User: The target is hemolysin from Brevundimonas: MTIRTPGGDAAFKACKVEDYQAYVGRNRSTVPSAPEGQTFRVLCTSCASTMDYRENRVNFVYDEASGVIQQVKCG

The starting antibody Fv, with residues prefixed H: or L: and numbered sequentially along each chain, is: VH: EVQLVESGGGLIQPGGSLRLSCVVSGFTFSSYFMSWIRQAPGKGLEWVSVIFTVGLTYYADSVKGRFTISRDSSQNTLYLQMNSLRAEDTAVYYCARQHNYFDAWGQGTLVTVSS VL: DIQMTQSPSPLSASVGDRVTITCQASQDIIKFLNWYQQKPGKAPKLLIHDATKLQAGVPSRFSGSGSGTDFTFTISSLQPEDIATYYCQQSFGYSYTFGGGTKVEIK

All structures and binding outcomes here are computed predictions, not measurements.

The first step puts glycine in place of H:Asn100, in CDR-H3. Which binds more strongly, the variant or the starting template?

Model: The template is predicted to bind more strongly, so asparagine stays. Neither design has a reliable pose on the target, so contacts cannot explain the difference.

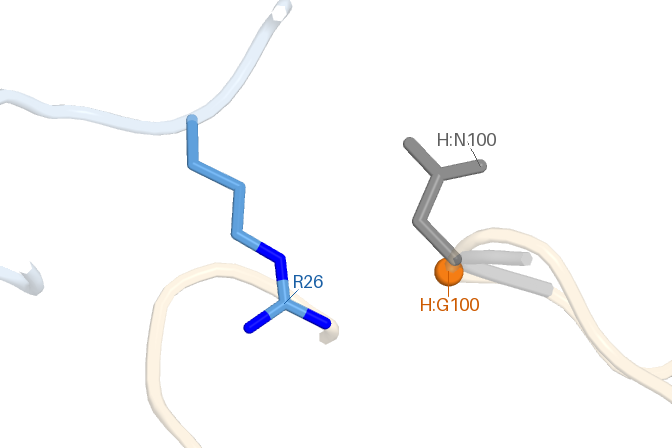
Glycine in place of H:Asn100 near target Arg26, with the old side chain gray, the new one orange and target residues blue. Throughout, dashed lines are the polar contacts of just the one model drawn; the text follows the consensus of the predictions, so the two can differ.

User: Next come glutamine in place of H:Asn100, arginine in place of L:Ile30 and proline in place of L:Ser91. Is the combination harmful or helpful?

Model: Helpful, by prediction, and all three enter the template. A defined pose emerges: H:Gln100 rests against target Ala22, and L:Arg30 in CDR-L1 forms a salt bridge with target Asp19, though it also lies near the target's positive Lys16. L:Pro91 in CDR-L3 makes no consistent contact. Because the edits come together, none can take the credit alone.

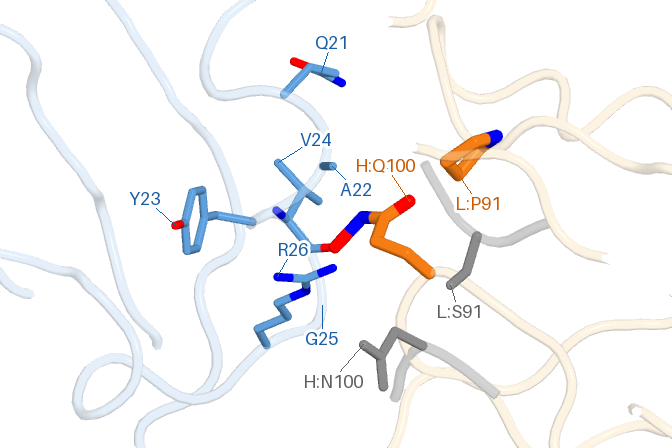
Glutamine in place of H:Asn100 and proline in place of L:Ser91, with target Gln21 through Arg26.

User: Does aspartate in place of L:Phe32, in CDR-L1, increase binding, decrease it or leave it unchanged?

Model: Predicted binding decreases sharply, so phenylalanine stays. Its ring lies against target Ala22, whereas the variant has no dependable pose. A short, charged side chain is probably a poor partner for that methyl group.

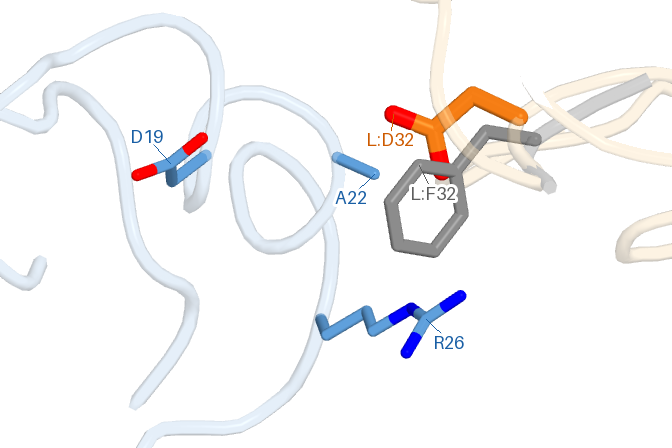
Aspartate in place of L:Phe32, with target Asp19, Ala22 and Arg26.

User: How does leucine in place of H:Phe33, in CDR-H1, rank against the template?

Model: The template is expected to bind far more strongly and is kept. Phenylalanine spans target Val24, Gly25, Val68 and Gln70, while the leucine variant cannot be placed reliably. Leucine is also hydrophobic, so the ring's broad, flat shape seems to matter.

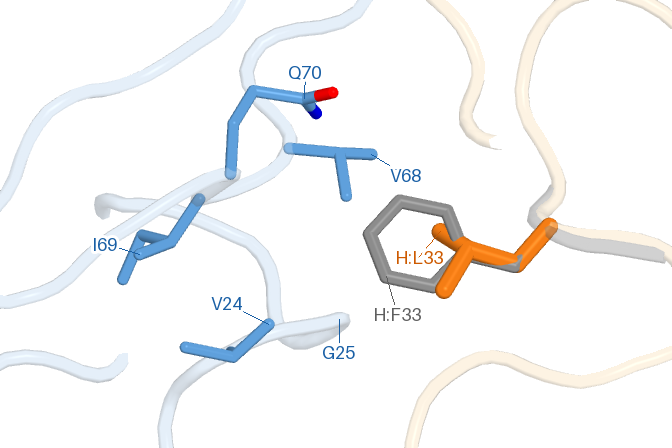
Leucine in place of H:Phe33, with target Val24, Gly25, Val68, Ile69 and Gln70.

User: Does glycine in place of H:Gln100 help or harm the complex?

Model: It helps the modelled complex and joins the template. Glutamine leans on target Ala22, while glycine only grazes target Ala22, Val24, Gly25 and Arg26. Elsewhere, L:Phe32 gains contact with target Tyr23, and L:Arg30 settles against target Asp19 and is no longer close to target Lys16. Removing the side chain may let neighboring loops seat better. Glycine loses to asparagine in the starting design, so its value apparently depends on its surroundings or on what it replaces.

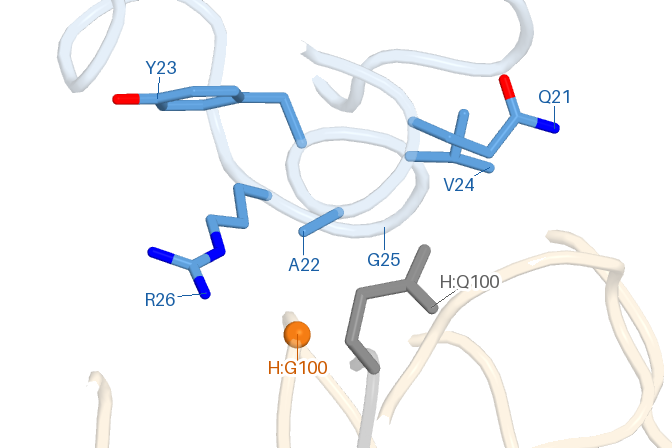
Glycine in place of H:Gln100, with target Gln21 through Arg26.

User: How would you classify the effect of leucine in place of H:Thr53, in CDR-H2?

Model: As a large decrease in computed binding, so threonine remains. It hydrogen-bonds with target Asp63, Ser66 and Gln70 and sits against target Val68. With leucine, no clear pose emerges, plausibly because it brings extra bulk and no hydroxyl to this polar cluster.

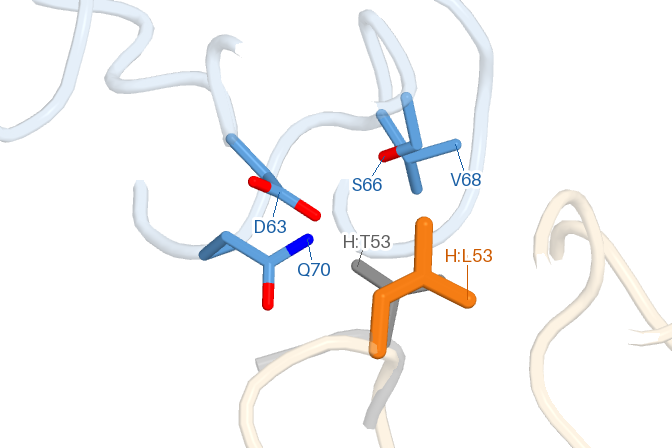
Leucine in place of H:Thr53, with target Asp63, Ser66, Val68 and Gln70.

User: With serine in place of L:Phe92, in CDR-L3, which is stronger, variant or template?

Model: The variant appears stronger in the prediction and becomes the template. Phenylalanine presses against target Glu18, Gln21 and Ala22, while serine only brushes the latter two. A small polar residue may suit this largely polar patch better, though the contacts alone do not explain the gain.

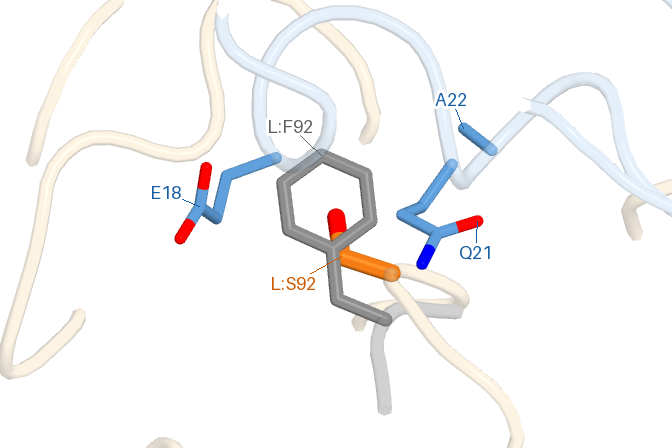
Serine in place of L:Phe92, with target Glu18, Gln21 and Ala22.

User: Is tyrosine in place of H:Val54, in CDR-H2, helpful or harmful?

Model: It is predicted to be very harmful, and valine is retained. Valine fits against target Asp63 and Gln70, with a backbone hydrogen bond to the latter. The variant has no trustworthy pose, which suggests that the ring is too large for this close approach.

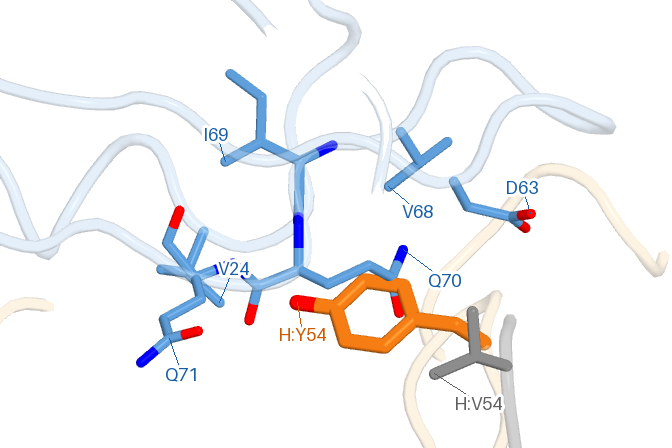
Tyrosine in place of H:Val54, with target Val24, Asp63 and Val68 through Gln71.

User: What happens to binding with tyrosine in place of H:Gln98, in CDR-H3?

Model: Modelled binding increases, and the template takes the tyrosine. Glutamine scarcely reaches target Gly25, whereas tyrosine lies against it. Glycine leaves its backbone exposed, and an aromatic ring may cover that surface well.

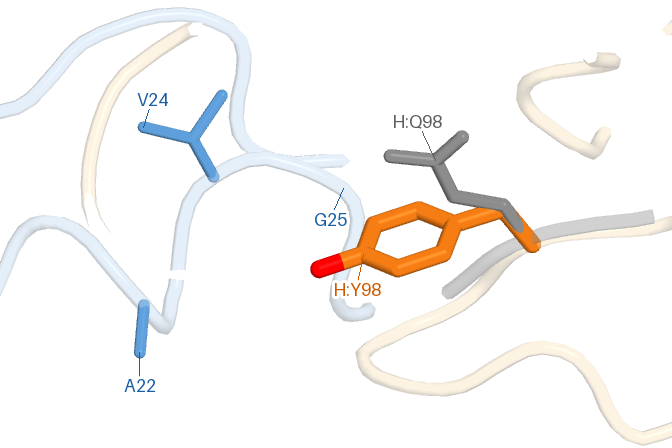
Tyrosine in place of H:Gln98, with target Ala22, Val24 and Gly25.

User: Rank alanine in place of L:Phe32 against the template.

Model: The template is far stronger by prediction and stands. Its phenylalanine now contacts target Ala22, Tyr23 and Arg26, while alanine only skims Ala22. L:Arg30 also loses a hydrogen bond to the backbone of target Asp19. With both alanine and aspartate faring badly, the missing ring is the likely common cause.

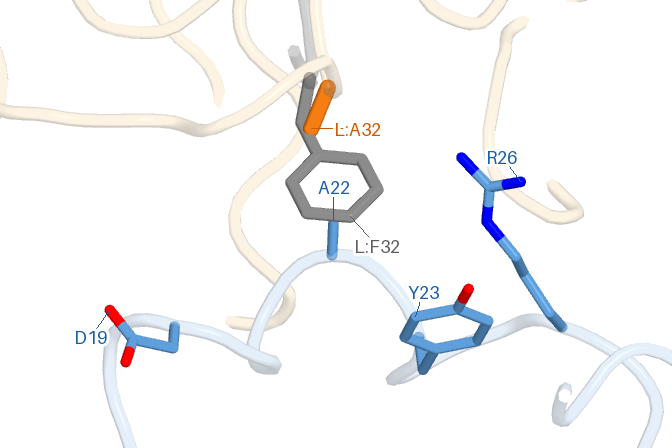
Alanine in place of L:Phe32, with target Asp19, Ala22, Tyr23 and Arg26.

User: Does glutamate in place of L:Asp50, in CDR-L2, harm or help?

Model: It harms predicted binding, so aspartate stays. Both form a salt bridge with target Arg26, and glutamate adds packing against it. The contacts do not account for the loss, although the longer side chain may be costlier to hold in position.

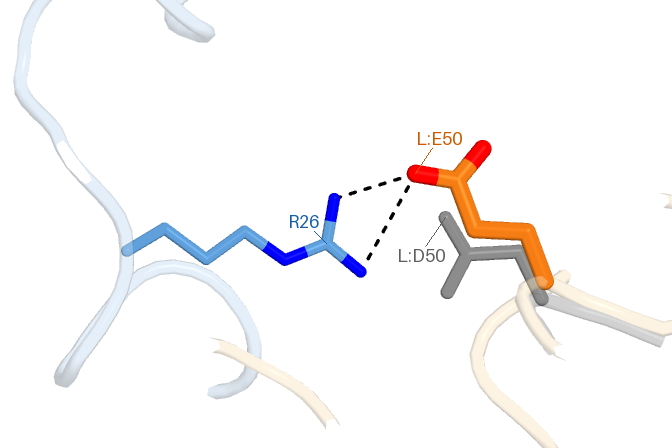
Glutamate in place of L:Asp50, with target Arg26.

User: And with isoleucine in place of L:Asp50, does binding rise, fall or hold?

Model: It is expected to fall steeply, and the template is unchanged. Isoleucine cannot form the salt bridge with target Arg26, and the variant lacks a convincing pose. Together with the previous step, this suggests that both charge and length matter here.

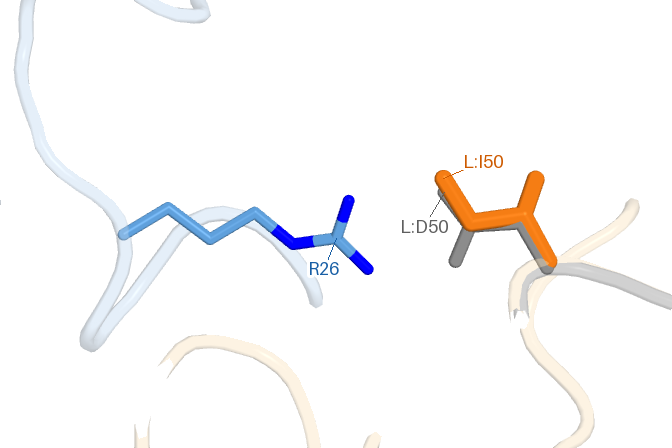
Isoleucine in place of L:Asp50, with target Arg26.

User: Which binds better, the template or a variant with methionine in place of H:Phe52, in CDR-H2?

Model: The template, by a wide computed margin, so phenylalanine is kept. Its ring rests on target Val24 and Gln70. The variant adopts a different pose, with methionine only glancing off target Arg41, Ser49, Thr50 and Met51. A flexible chain apparently cannot anchor the loop as the ring does.

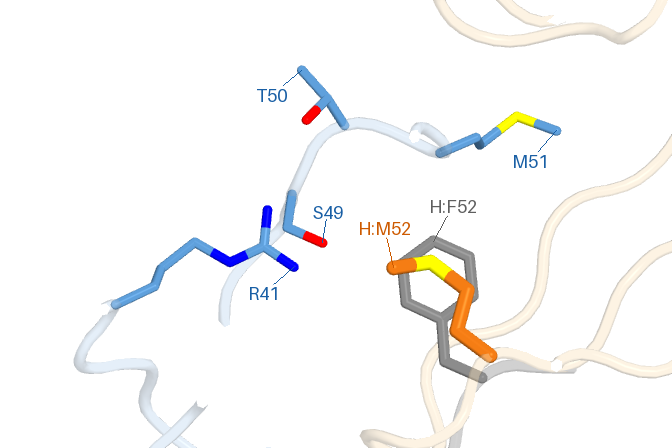
Methionine in place of H:Phe52, with target Arg41, Ser49, Thr50 and Met51.

User: Is it helpful or harmful to combine arginine in place of H:Ser31, methionine in place of H:Phe52 and arginine in place of H:Gly100?

Model: Very harmful in the prediction, and none is carried forward. In the template, H:Ser31 in CDR-H1 lightly touches target Ser66 and Val68, H:Phe52 covers target Val24 and Gln70, and H:Gly100 grazes target Gly25 and Arg26. The variant has no reliable placement. Methionine is already damaging alone, so the part played by either arginine is unclear.

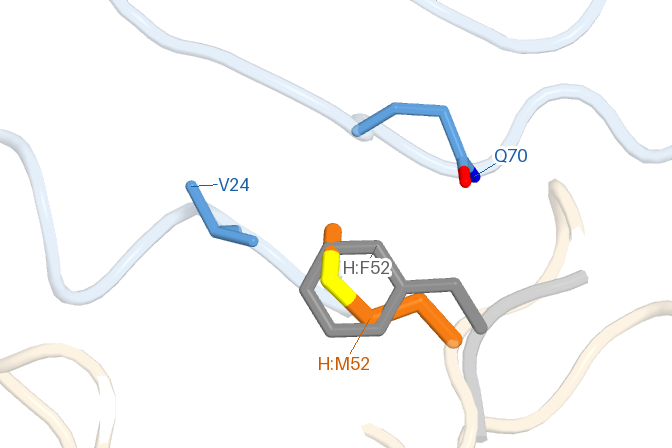
Methionine in place of H:Phe52, with target Val24 and Gln70.

User: Classify the effect of leucine in place of H:Gly100.

Model: Predicted binding is greatly decreased, so glycine remains. Glycine sits just within reach of target Gly25 and Arg26, and with leucine the pose becomes uncertain. As glycine also outdoes glutamine, this binding arrangement probably leaves little room for a side chain.

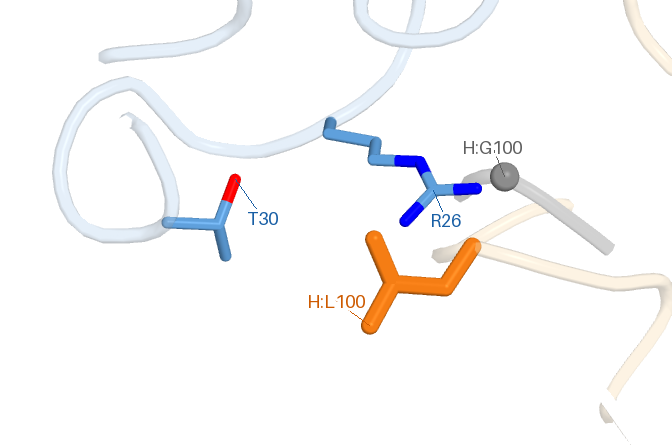
Leucine in place of H:Gly100, with target Arg26 and Thr30.

User: How does proline in place of L:Ser92 compare with the template?

Model: The template is modelled as much stronger and keeps its serine, which just touches target Gln21. With proline the pose shifts: that residue now brushes target Val24 and Gly25, and L:Arg30 loses its hydrogen bond to the backbone of target Asp19. A second proline beside L:Pro91 may distort the loop.

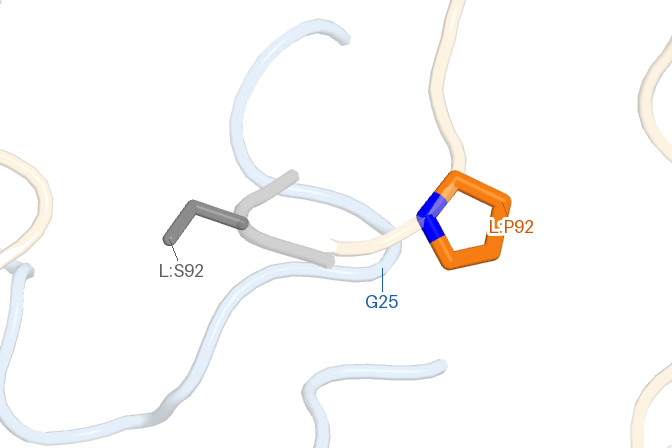
Proline in place of L:Ser92, with target Gly25.

User: Which design is best overall, and what does this target want from a binder?

Model: The best carries H:Tyr98, H:Gly100, L:Arg30, L:Pro91 and L:Ser92, and is predicted to bind far better than the start, with a confidently modelled interface: VH: EVQLVESGGGLIQPGGSLRLSCVVSGFTFSSYFMSWIRQAPGKGLEWVSVIFTVGLTYYADSVKGRFTISRDSSQNTLYLQMNSLRAEDTAVYYCARYHGYFDAWGQGTLVTVSS VL: DIQMTQSPSPLSASVGDRVTITCQASQDIRKFLNWYQQKPGKAPKLLIHDATKLQAGVPSRFSGSGSGTDFTFTISSLQPEDIATYYCQQPSGYSYTFGGGTKVEIK

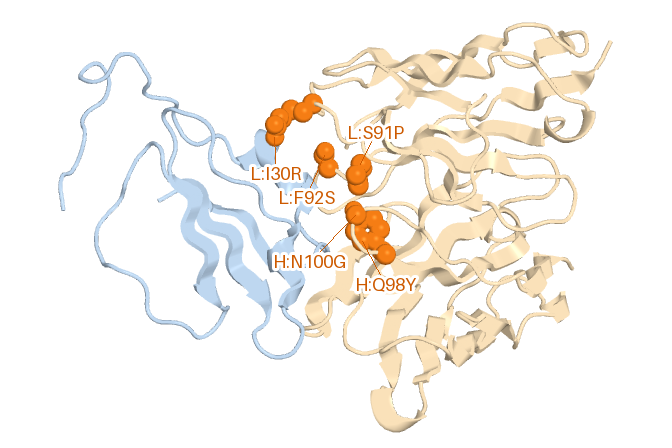
The whole final complex, with the target pale blue, the binder pale orange and side chains that differ from the start as orange spheres.

The predictions favor aromatic rings across the target's surface: H:Phe33 and H:Phe52 around Val24 and Gln70, H:Tyr98 on Gly25, and L:Phe32 against Ala22, Tyr23 and Arg26. L:Tyr94 adds contact with target Gln21, though no step tests it.

They also favor closely fitted partners for the target's polar groups. H:Thr53 hydrogen-bonds with target Asp63, Ser66 and Gln70, with compact H:Val54 beside it, and the short, acidic L:Asp50 pairs with target Arg26. L:Arg30 reaches the backbone of target Asp19, although its contribution, like that of L:Pro91, is never isolated. In this pose, small residues do best at H:100 and L:92, despite making little contact.

The changes to avoid, by these predictions, are removing the rings at H:33, H:52 or L:32, adding bulk at H:53, H:54 or H:100, lengthening or neutralizing L:Asp50, and putting proline at L:92.